# Fitting a minibinder to a hemerythrin domain protein

The target is a hemerythrin domain-containing protein from Micromonospora: MATNPIQQPSTVTAVPRPRSAPPGDLRGLARALATAPAEPRWREHMVGRLGPVRRGFAEHIRLTEGPAGLYAELLHEAPRLDRGVRLLAGEHTAIAAAIAALHHAVRLPSVPAEELREQARNLLRALDRHRQRGADLLWEAYQADLGGED

The starting design is a 91-residue minibinder: MSDDDIDFEVSEEVKRAIKIVRKEAKKKELSESIKNLLDMYENLMKKSSFFNFTRDDLRELYRLAKKALRELSPESKKEFKKILRSALEKI

This is the structural model for those sequences.
Amino acid sequence: MATNPIQQPSTVTAVPRPRSAPPGDLRGLARALATAPAEPRWREHMVGRLGPVRRGFAEHIRLTEGPAGLYAELLHEAPRLDRGVRLLAGEHTAIAAAIAALHHAVRLPSVPAEELREQARNLLRALDRHRQRGADLLWEAYQADLGGED
Amino acid sequence: MSDDDIDFEVSEEVKRAIKIVRKEAKKKELSESIKNLLDMYENLMKKSSFFNFTRDDLRELYRLAKKALRELSPESKKEFKKILRSALEKI
């Protein structure tokens, strides 16, 4: 159960969390992963789906770590969360490296399809964990002001 | 894949939460902050771009949430917090 902060009634129970549908970029990559073995041009399709993911994640890094970004705002409001912010920023470095590695590997004919599929699965899992950890940190930052004792 | 797979699809739990909060807000003629937050939420769920939540979006979400929580009954506050959590997952 990702995140069960004290503000959630009892509560983020067996019912699945409200699904924030993955952004279209991530859905596109997941679809390409699901169909790649059956298609003669699957590498070309993977490359096409990785572009938007690369650009979107680069923008995410800018919006969070950049000047006047989300992390600077968060640390100004809740300095106690410094460790959590540093961990998220560390994940940015690892995920950006994983995206670049996959983008490079998909262009190499010698890399087996199964290896590319495993790298893509790991990337999608890492992105999902990152979204959940980011939401956890933001919830922690604001829950006291949102009536956290209910 | 059809248009039903677009980025603003939400769980049945959140749909119910939205209905509950809207019903209380309309019945009690509560401030526009609740309406504005729900509109902002819908716009966020419609975004197709990856991780595109800005600092200004967070500030506005927080400002509207604080105002809405002061007006809602305890029961509706619990439902409203489900909506907030769902919005934060877009970051």
């Amino acid at each position: 159960m990702a995140t069960n902060p004290i503000q959630q009634p009892s509560t983020v129970t067996a019912v699945p969390r409200p699904r924030s549908a993955p952004p279209g970029d991530l859905r596109g990559l997941a679809r390409a992963l699901a169909t790649a073995p059956a298609e003669p041009r699957w590498r070309e399709h993977m490359v096409g789906r990785l572009g938007p993911v690369r650009r979107g994640f680069a923008e995410h890094i800018r919006l969070t770590e950049g000047p006047a970004g989300l992390y600077a705002e968060l640390l100004h409001e809740a300095p106690r969360l410094d460790r959590g912010v540093r961990l998220l920023a560390g994940e940015h470095t690892a995920i950006a490296a994983a995206i670049a590695a996959l983008h490079h590997a998909v262009r190499l004919p010698s890399v087996p399809a199964e290896e590319l599929r495993e790298q893509a699965r790991n990337l999608l899992r890492a992105l999902d964990r990152h979204r959940q950890r980011g939401a956890d940190l933001l919830w922690e930052a604001y829950q006291a002001d949102l009536g956290g004792e209910d | 894949m059809s248009d039903d797979d677009i980025d603003f699809e939400v769980s049945e739990e959140v749909k119910r939460a939205i209905k509950i909060v809207r019903k209380e807000a309309k019945k009690k003629e509560l401030s526009e902050s609740i309406k504005n937050l729900l509109d902002m939420y819908e716009n966020l769920m419609k975004k197709s771009s990856f991780f595109n939540f800005t600092r200004d979006d967070l500030r506005e979400l927080y400002r509207l949430a604080k105002k809405a929580l002061r007006e809602l009954s305890p029961e509706s506050k619990k439902e409203f917090k489900k909506i907030l959590r769902s919005a934060l997952e877009k970051i």

The site combines a helical surface of the target with a loop near its N-terminus. The binder approaches it mainly through helices 3 and 4 and a loop bearing Phe50 and Phe51. All structures and binding effects described here are computed rather than measured. Each variant is compared with its parent, the best design so far.

## Helices 3 and 4 and the C-terminus

The first variant changes arginine 59 to phenylalanine and isoleucine 91 to asparagine. In silico, its affinity falls far below the parent's. Phenylalanine cannot keep the salt bridge from Arg59 to target Glu73, and polar asparagine replaces a hydrocarbon resting on target Leu138. Either could matter, but the variant has no reliable pose in which to check.

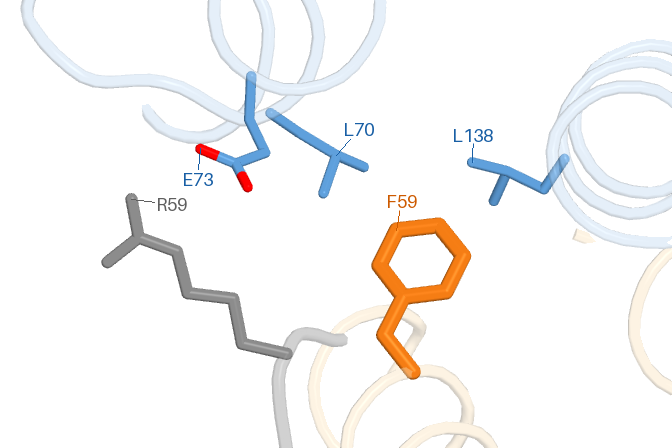
Arginine 59 to phenylalanine, overlaid on the parent's pose near target Leu70, Glu73 and Leu138, with the old side chain gray, the new one orange and target residues blue. Throughout, dashed lines are the polar contacts of just the one model drawn; a bond that most other predictions lack is treated as absent in the text.

Changing methionine 1 to threonine, lysine 66 to arginine and lysine 81 to arginine is predicted to hurt binding badly. In the parent, Met1 has no lasting contact, Lys66 grazes target Leu146, and Lys81 lies against target Trp139. Both lysine mutations preserve charge, so these contacts do little to explain why the modelled placement becomes uncertain.

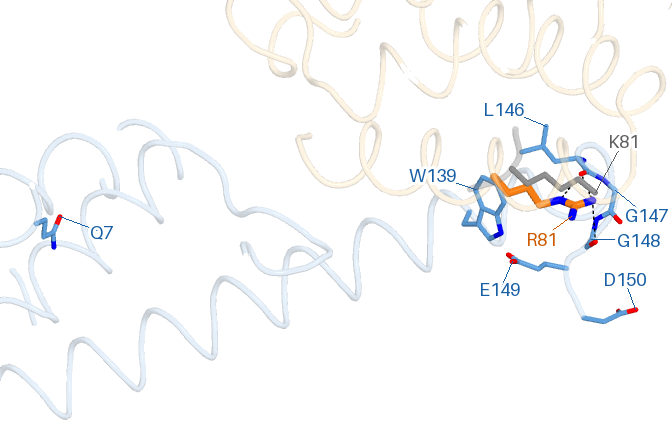
Lysine 81 to arginine, with target Trp139, Leu146 and Asp150.

With arginine 16 to glutamate and isoleucine 91 to alanine, the binder is expected to bind much less tightly. Alanine shortens the side chain that meets target Leu138. Arg16 makes no steady contact, though reversing its charge could affect the binder's own helix 1. No dependable pose emerges, and the effects cannot be separated.

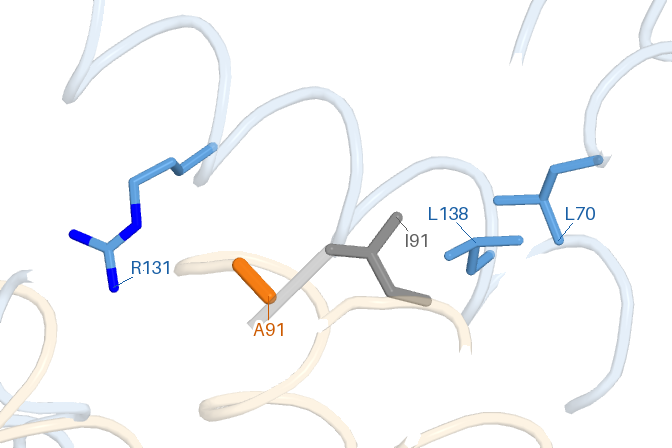
Isoleucine 91 to alanine, overlaid on the parent's pose near target Leu70, Arg131 and Leu138.

Given arginine 59 to glutamate, leucine 88 to proline and isoleucine 91 to leucine, the binder's predicted hold loosens sharply. Glu59 would face the like charge of target Glu73. Proline may distort helix 4 where Leu88 covers target Leu138 and Trp139, while position 91 stays hydrophobic but changes shape. Without a trustworthy pose, these remain inferences.

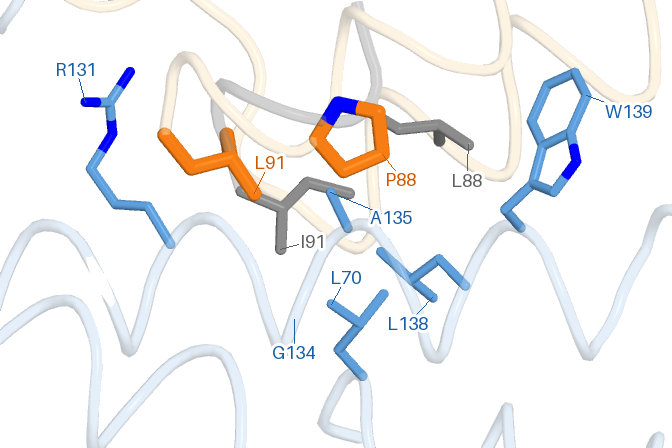
Isoleucine 91 to leucine and leucine 88 to proline, overlaid on the parent's pose near target Ala135, Leu138 and Trp139.

## The phenylalanine loop and surrounding contacts

The next variant changes phenylalanine 50 to tyrosine and lysine 81 to valine. Its computed affinity declines steeply, and its placement is unresolved. Phe50 nestles among target residues including Leu26, Phe57 and Leu127, where a hydroxyl may be costly to bury. Valine also offers less reach than lysine toward target Trp139.

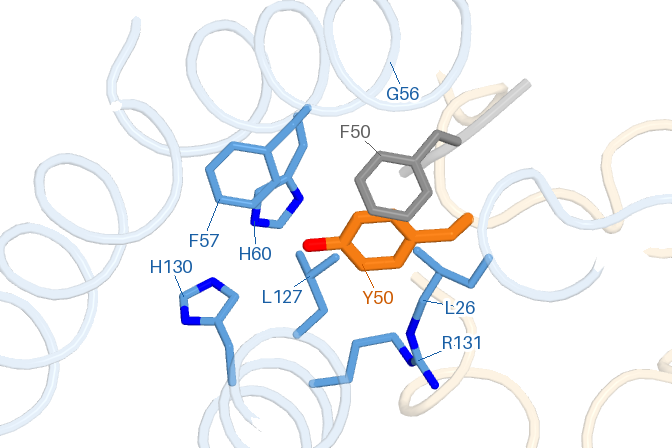
Phenylalanine 50 to tyrosine, with target Leu26, Phe57, His60 and Leu127.

Together, valine 14 to aspartate, leucine 69 to isoleucine and lysine 81 to glutamine are predicted to hurt binding. The original residues touch target Pro18, Leu146 and Trp139, respectively. Aspartate puts charge into a nonpolar contact, isoleucine shifts a branch point, and glutamine removes a charge. The pose is too uncertain to single out a cause.

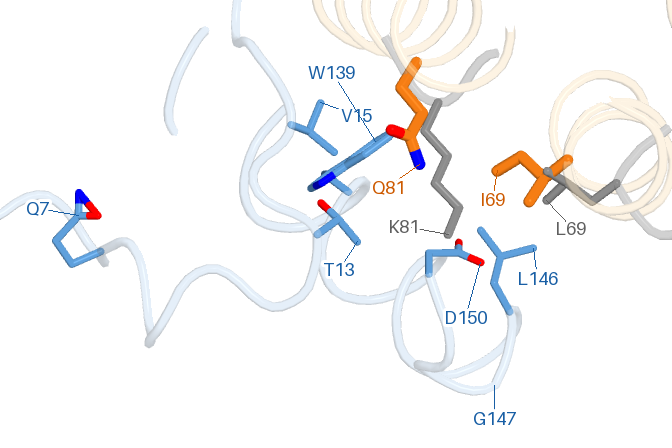
Lysine 81 to glutamine and leucine 69 to isoleucine, with target Trp139, Leu146 and Asp150.

With phenylalanine 50 to arginine, phenylalanine 51 to tyrosine and arginine 85 to glycine, binding is expected to be far weaker. The loop becomes more polar where it meets target Phe57. Glycine gives up the salt bridge from Arg85 to target Asp136 and the packing on target Trp139, and may destabilize helix 4. No convincing complex is found.

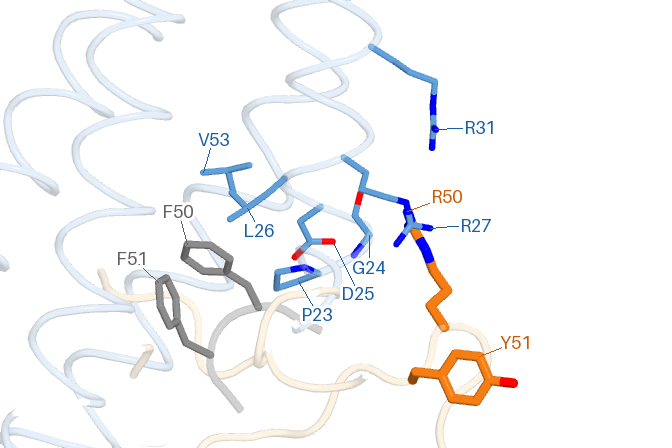
Phenylalanine 50 to arginine and phenylalanine 51 to tyrosine, overlaid on the parent's pose near target Pro23, Asp25, Leu26 and Val53.

When glutamate 9, phenylalanine 50 and alanine 65 all become tyrosine, the modelled hold loosens greatly. Glu9 and Ala65 only brush target Ala21 and Leu146, so room for rings there is uncertain. Tyr50 again appears in a variant without a settled pose, although it is never tested alone.

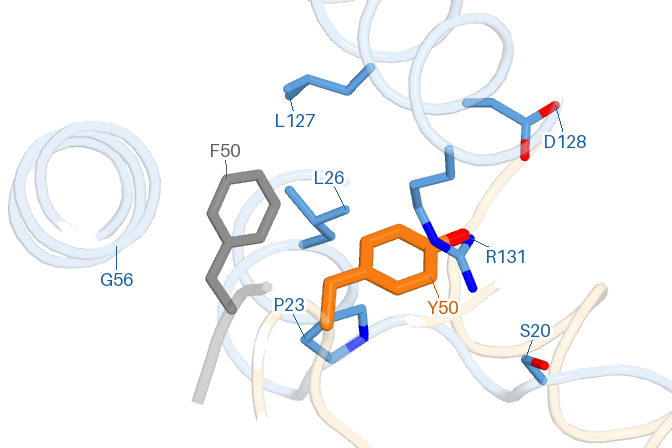
Phenylalanine 50 to tyrosine, overlaid on the parent's pose near target Pro23, Leu26, Leu127 and Arg131.

## Facing the target's N-terminal region

Another variant changes serine 49 to arginine and lysine 82 to glutamate. In silico, its affinity drops far below the parent's, with no reliable placement. Ser49 skims target Pro23 and Asp25, and Lys82 rests on target Pro9. Added bulk or reversed charge could disturb these edges, but the contacts give no clear explanation.

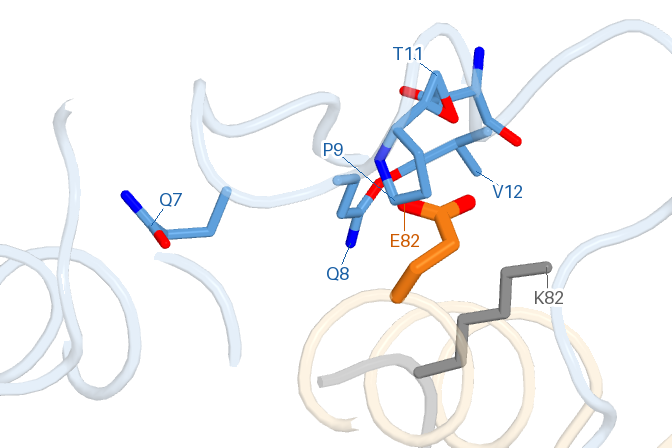
Lysine 82 to glutamate, overlaid on the parent's pose near target Gln7, Gln8 and Pro9.

Changing glutamate 13 to leucine alone is predicted to hurt binding severely. Glu13, in helix 1, makes only glancing contact with target Pro18. That contact does not account for so large an effect, and the variant's pose is too doubtful to help.

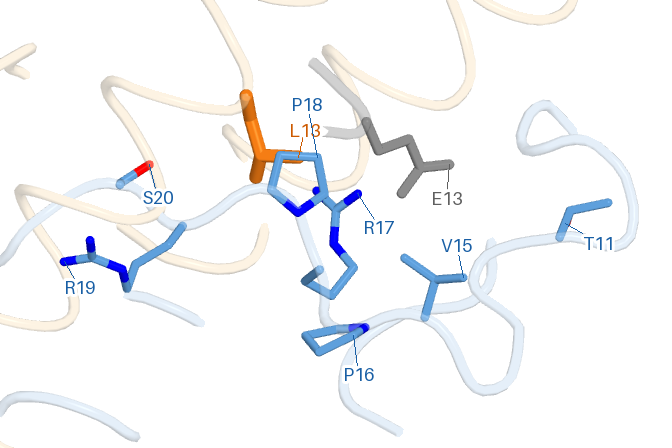
Glutamate 13 to leucine, overlaid on the parent's pose near target Arg17, Pro18 and Arg19.

With glutamate 9 to aspartate, arginine 85 to tyrosine and glutamate 89 to tyrosine, the binder is expected to bind more tightly. The pose shifts. Asp9 forms a salt bridge with target Arg27, where Glu9 merely grazed target Ala21, and binder Ser11 gains a hydrogen bond to the backbone of target Arg19.

Arg85 had paired with target Asp136 but sat near the like charge of target Arg17. Tyr85 removes that repulsion, hydrogen-bonds to Asp136, and packs between the target's Val15 to Pro18 stretch and its Ala135 and Trp139. Tyr89 gives up the glutamate's salt bridge to Arg17, but lies against target Ser20, Arg131 and Gln132 and hydrogen-bonds to target Asp128. Tyrosine plausibly suits this groove by combining a broad face with a polar tip. The three mutations share the credit, and this variant becomes the parent.

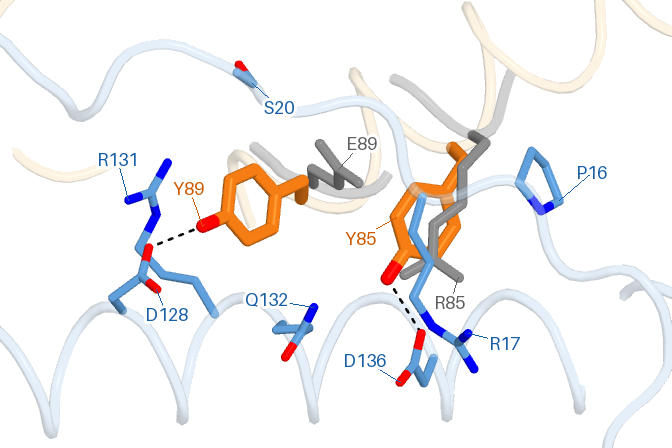
Arginine 85 to tyrosine and glutamate 89 to tyrosine, with target Arg17, Ser20, Asp128, Arg131 and Asp136.

## Along the helical face

Provided tyrosine 62 becomes isoleucine and lysine 77 becomes arginine, the predicted hold tightens. Tyr62 lay against target Tyr142 and Leu146, and the smaller Ile62 keeps the Tyr142 contact. Arg77 just reaches target Asp150, whereas lysine had no steady partner. These modest differences do not clearly explain the gain. Both mutations are carried forward.

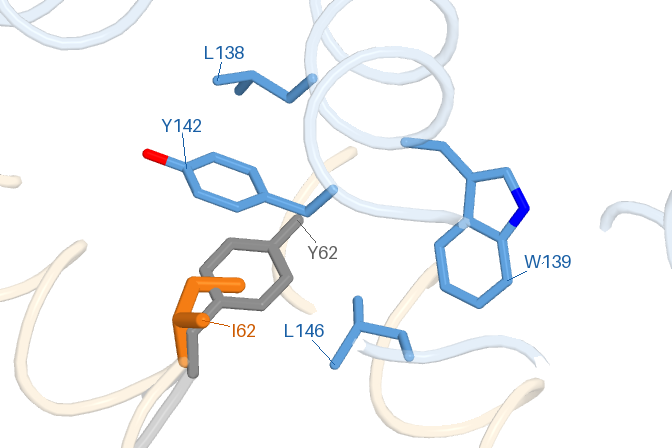
Tyrosine 62 to isoleucine, with target Trp139, Tyr142 and Leu146.

The next variant changes arginine 55 to asparagine, tyrosine 85 to phenylalanine and tyrosine 89 to tryptophan. Its computed affinity declines sharply. Asn55 trades packing on target Ala68 and Glu73 for hydrogen bonds to the target backbone from Ala68 to Leu70. Phe85 and Trp89 still pack in the groove, but position 85 loses its hydrogen bonds to target Arg17 and Asp136, and position 89 those to target Asp128 and Arg131. The tyrosine hydroxyls may therefore matter, though the mutation at 55 clouds that inference.

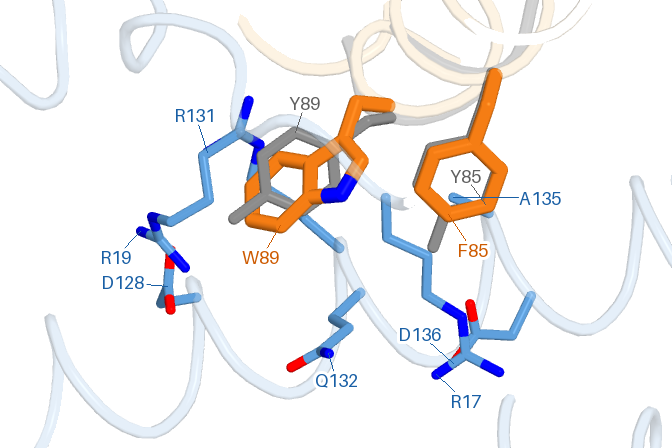
Tyrosine 85 to phenylalanine and tyrosine 89 to tryptophan, with target Arg17, Asp128, Arg131 and Asp136.

On its own, isoleucine 91 to alanine is predicted to help binding. The terminal residue leaves target Leu138 and makes a backbone hydrogen bond to target His60. Binder Phe50 exchanges target Arg131 for Asp25 and Val53, while Phe51 gains target His130. A smaller terminus may let the loop settle better. Ala91 joins the parent. Its earlier appearance in a poorly ranked variant involved both a different parent and glutamate 16, so a mutation's effect must be read in context.

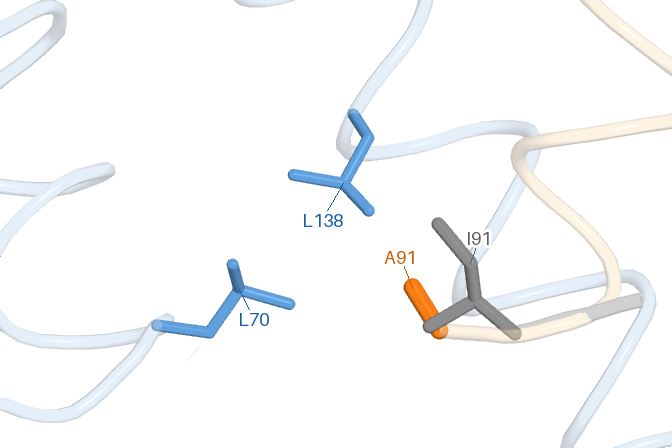
Isoleucine 91 to alanine, with target Leu70 and Leu138.

With threonine 54 to proline, leucine 69 to valine and alanine 91 to leucine, much weaker binding is expected. Pro54 loses the threonine's contact with target Leu63, while Val69 still meets target Leu146. Leu91 gives up the bond to target His60 and only grazes target Arg131. The pose shifts, separating binder Ser11 and Glu13 from target Arg19 and Pro18. A stiffer loop or bulkier terminus could be responsible.

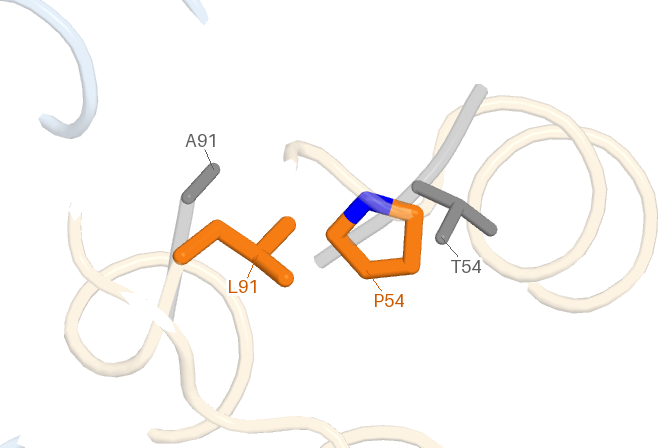
Alanine 91 to leucine and threonine 54 to proline, with the parent overlaid on the variant's pose.

When arginine 70 becomes lysine and serine 86 becomes aspartate, the modelled hold loosens markedly and the pose becomes unreliable. Neither original residue has a steady target partner, so contacts do not explain the result. Aspartate may weaken helix 4 between the tyrosines.

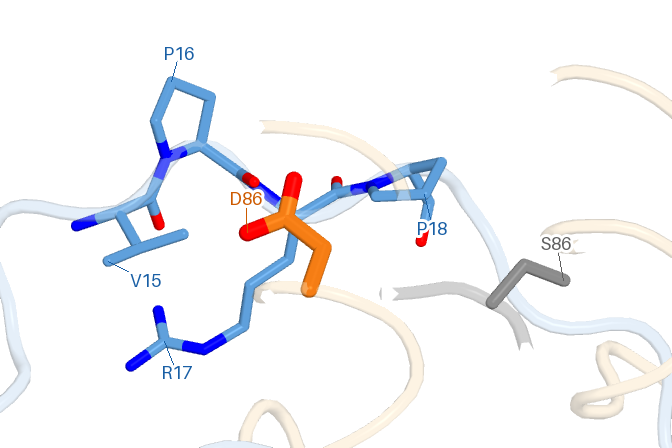
Serine 86 to aspartate, overlaid on the parent's pose near target Val15, Pro16, Arg17 and Pro18.

## What the target wants from a binder

The best design carries Asp9, Ile62, Arg77, Tyr85, Tyr89 and Ala91. It has a confidently modelled interface and is predicted to bind far better than the starting design.

Its sequence is: MSDDDIDFDVSEEVKRAIKIVRKEAKKKELSESIKNLLDMYENLMKKSSFFNFTRDDLRELIRLAKKALRELSPESRKEFKKILYSALYKA

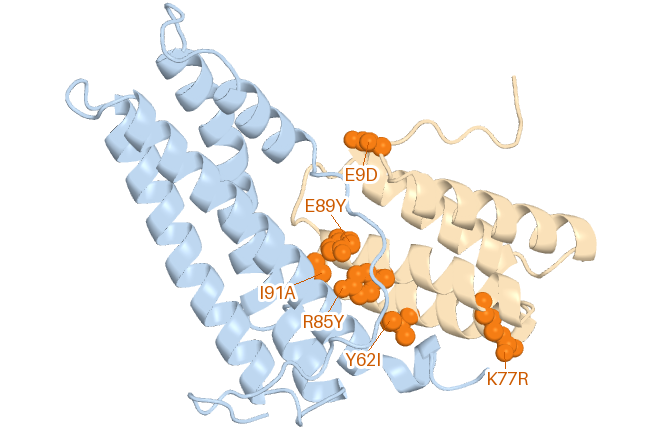
The final complex, with the target pale blue, the binder pale orange and side chains that differ from the start as orange spheres.

The predictions favor a nonpolar core. Binder Phe50 and Phe51 surround target Phe57, while Leu58, Ile62, Leu69, Leu84 and Leu88 cover the patch formed by target Leu70, Leu138, Trp139, Tyr142 and Leu146. Tyrosines at binder positions 85 and 89 fill the groove beside the target's N-terminal loop, with Tyr85 bonding to target Asp136. At the rim, binder Asp9, Arg59 and Lys81 pair with the opposite charges of target Arg27, Glu73 and Asp150. In this setting, a small residue is favored at 91.

The predictions argue against leucine at binder position 13. More tentatively, since these mutations come only in combinations, they discourage polar replacements for the loop phenylalanines, removal of the tyrosine hydroxyls, loss of positive charge at 59, and proline at 54 or 88.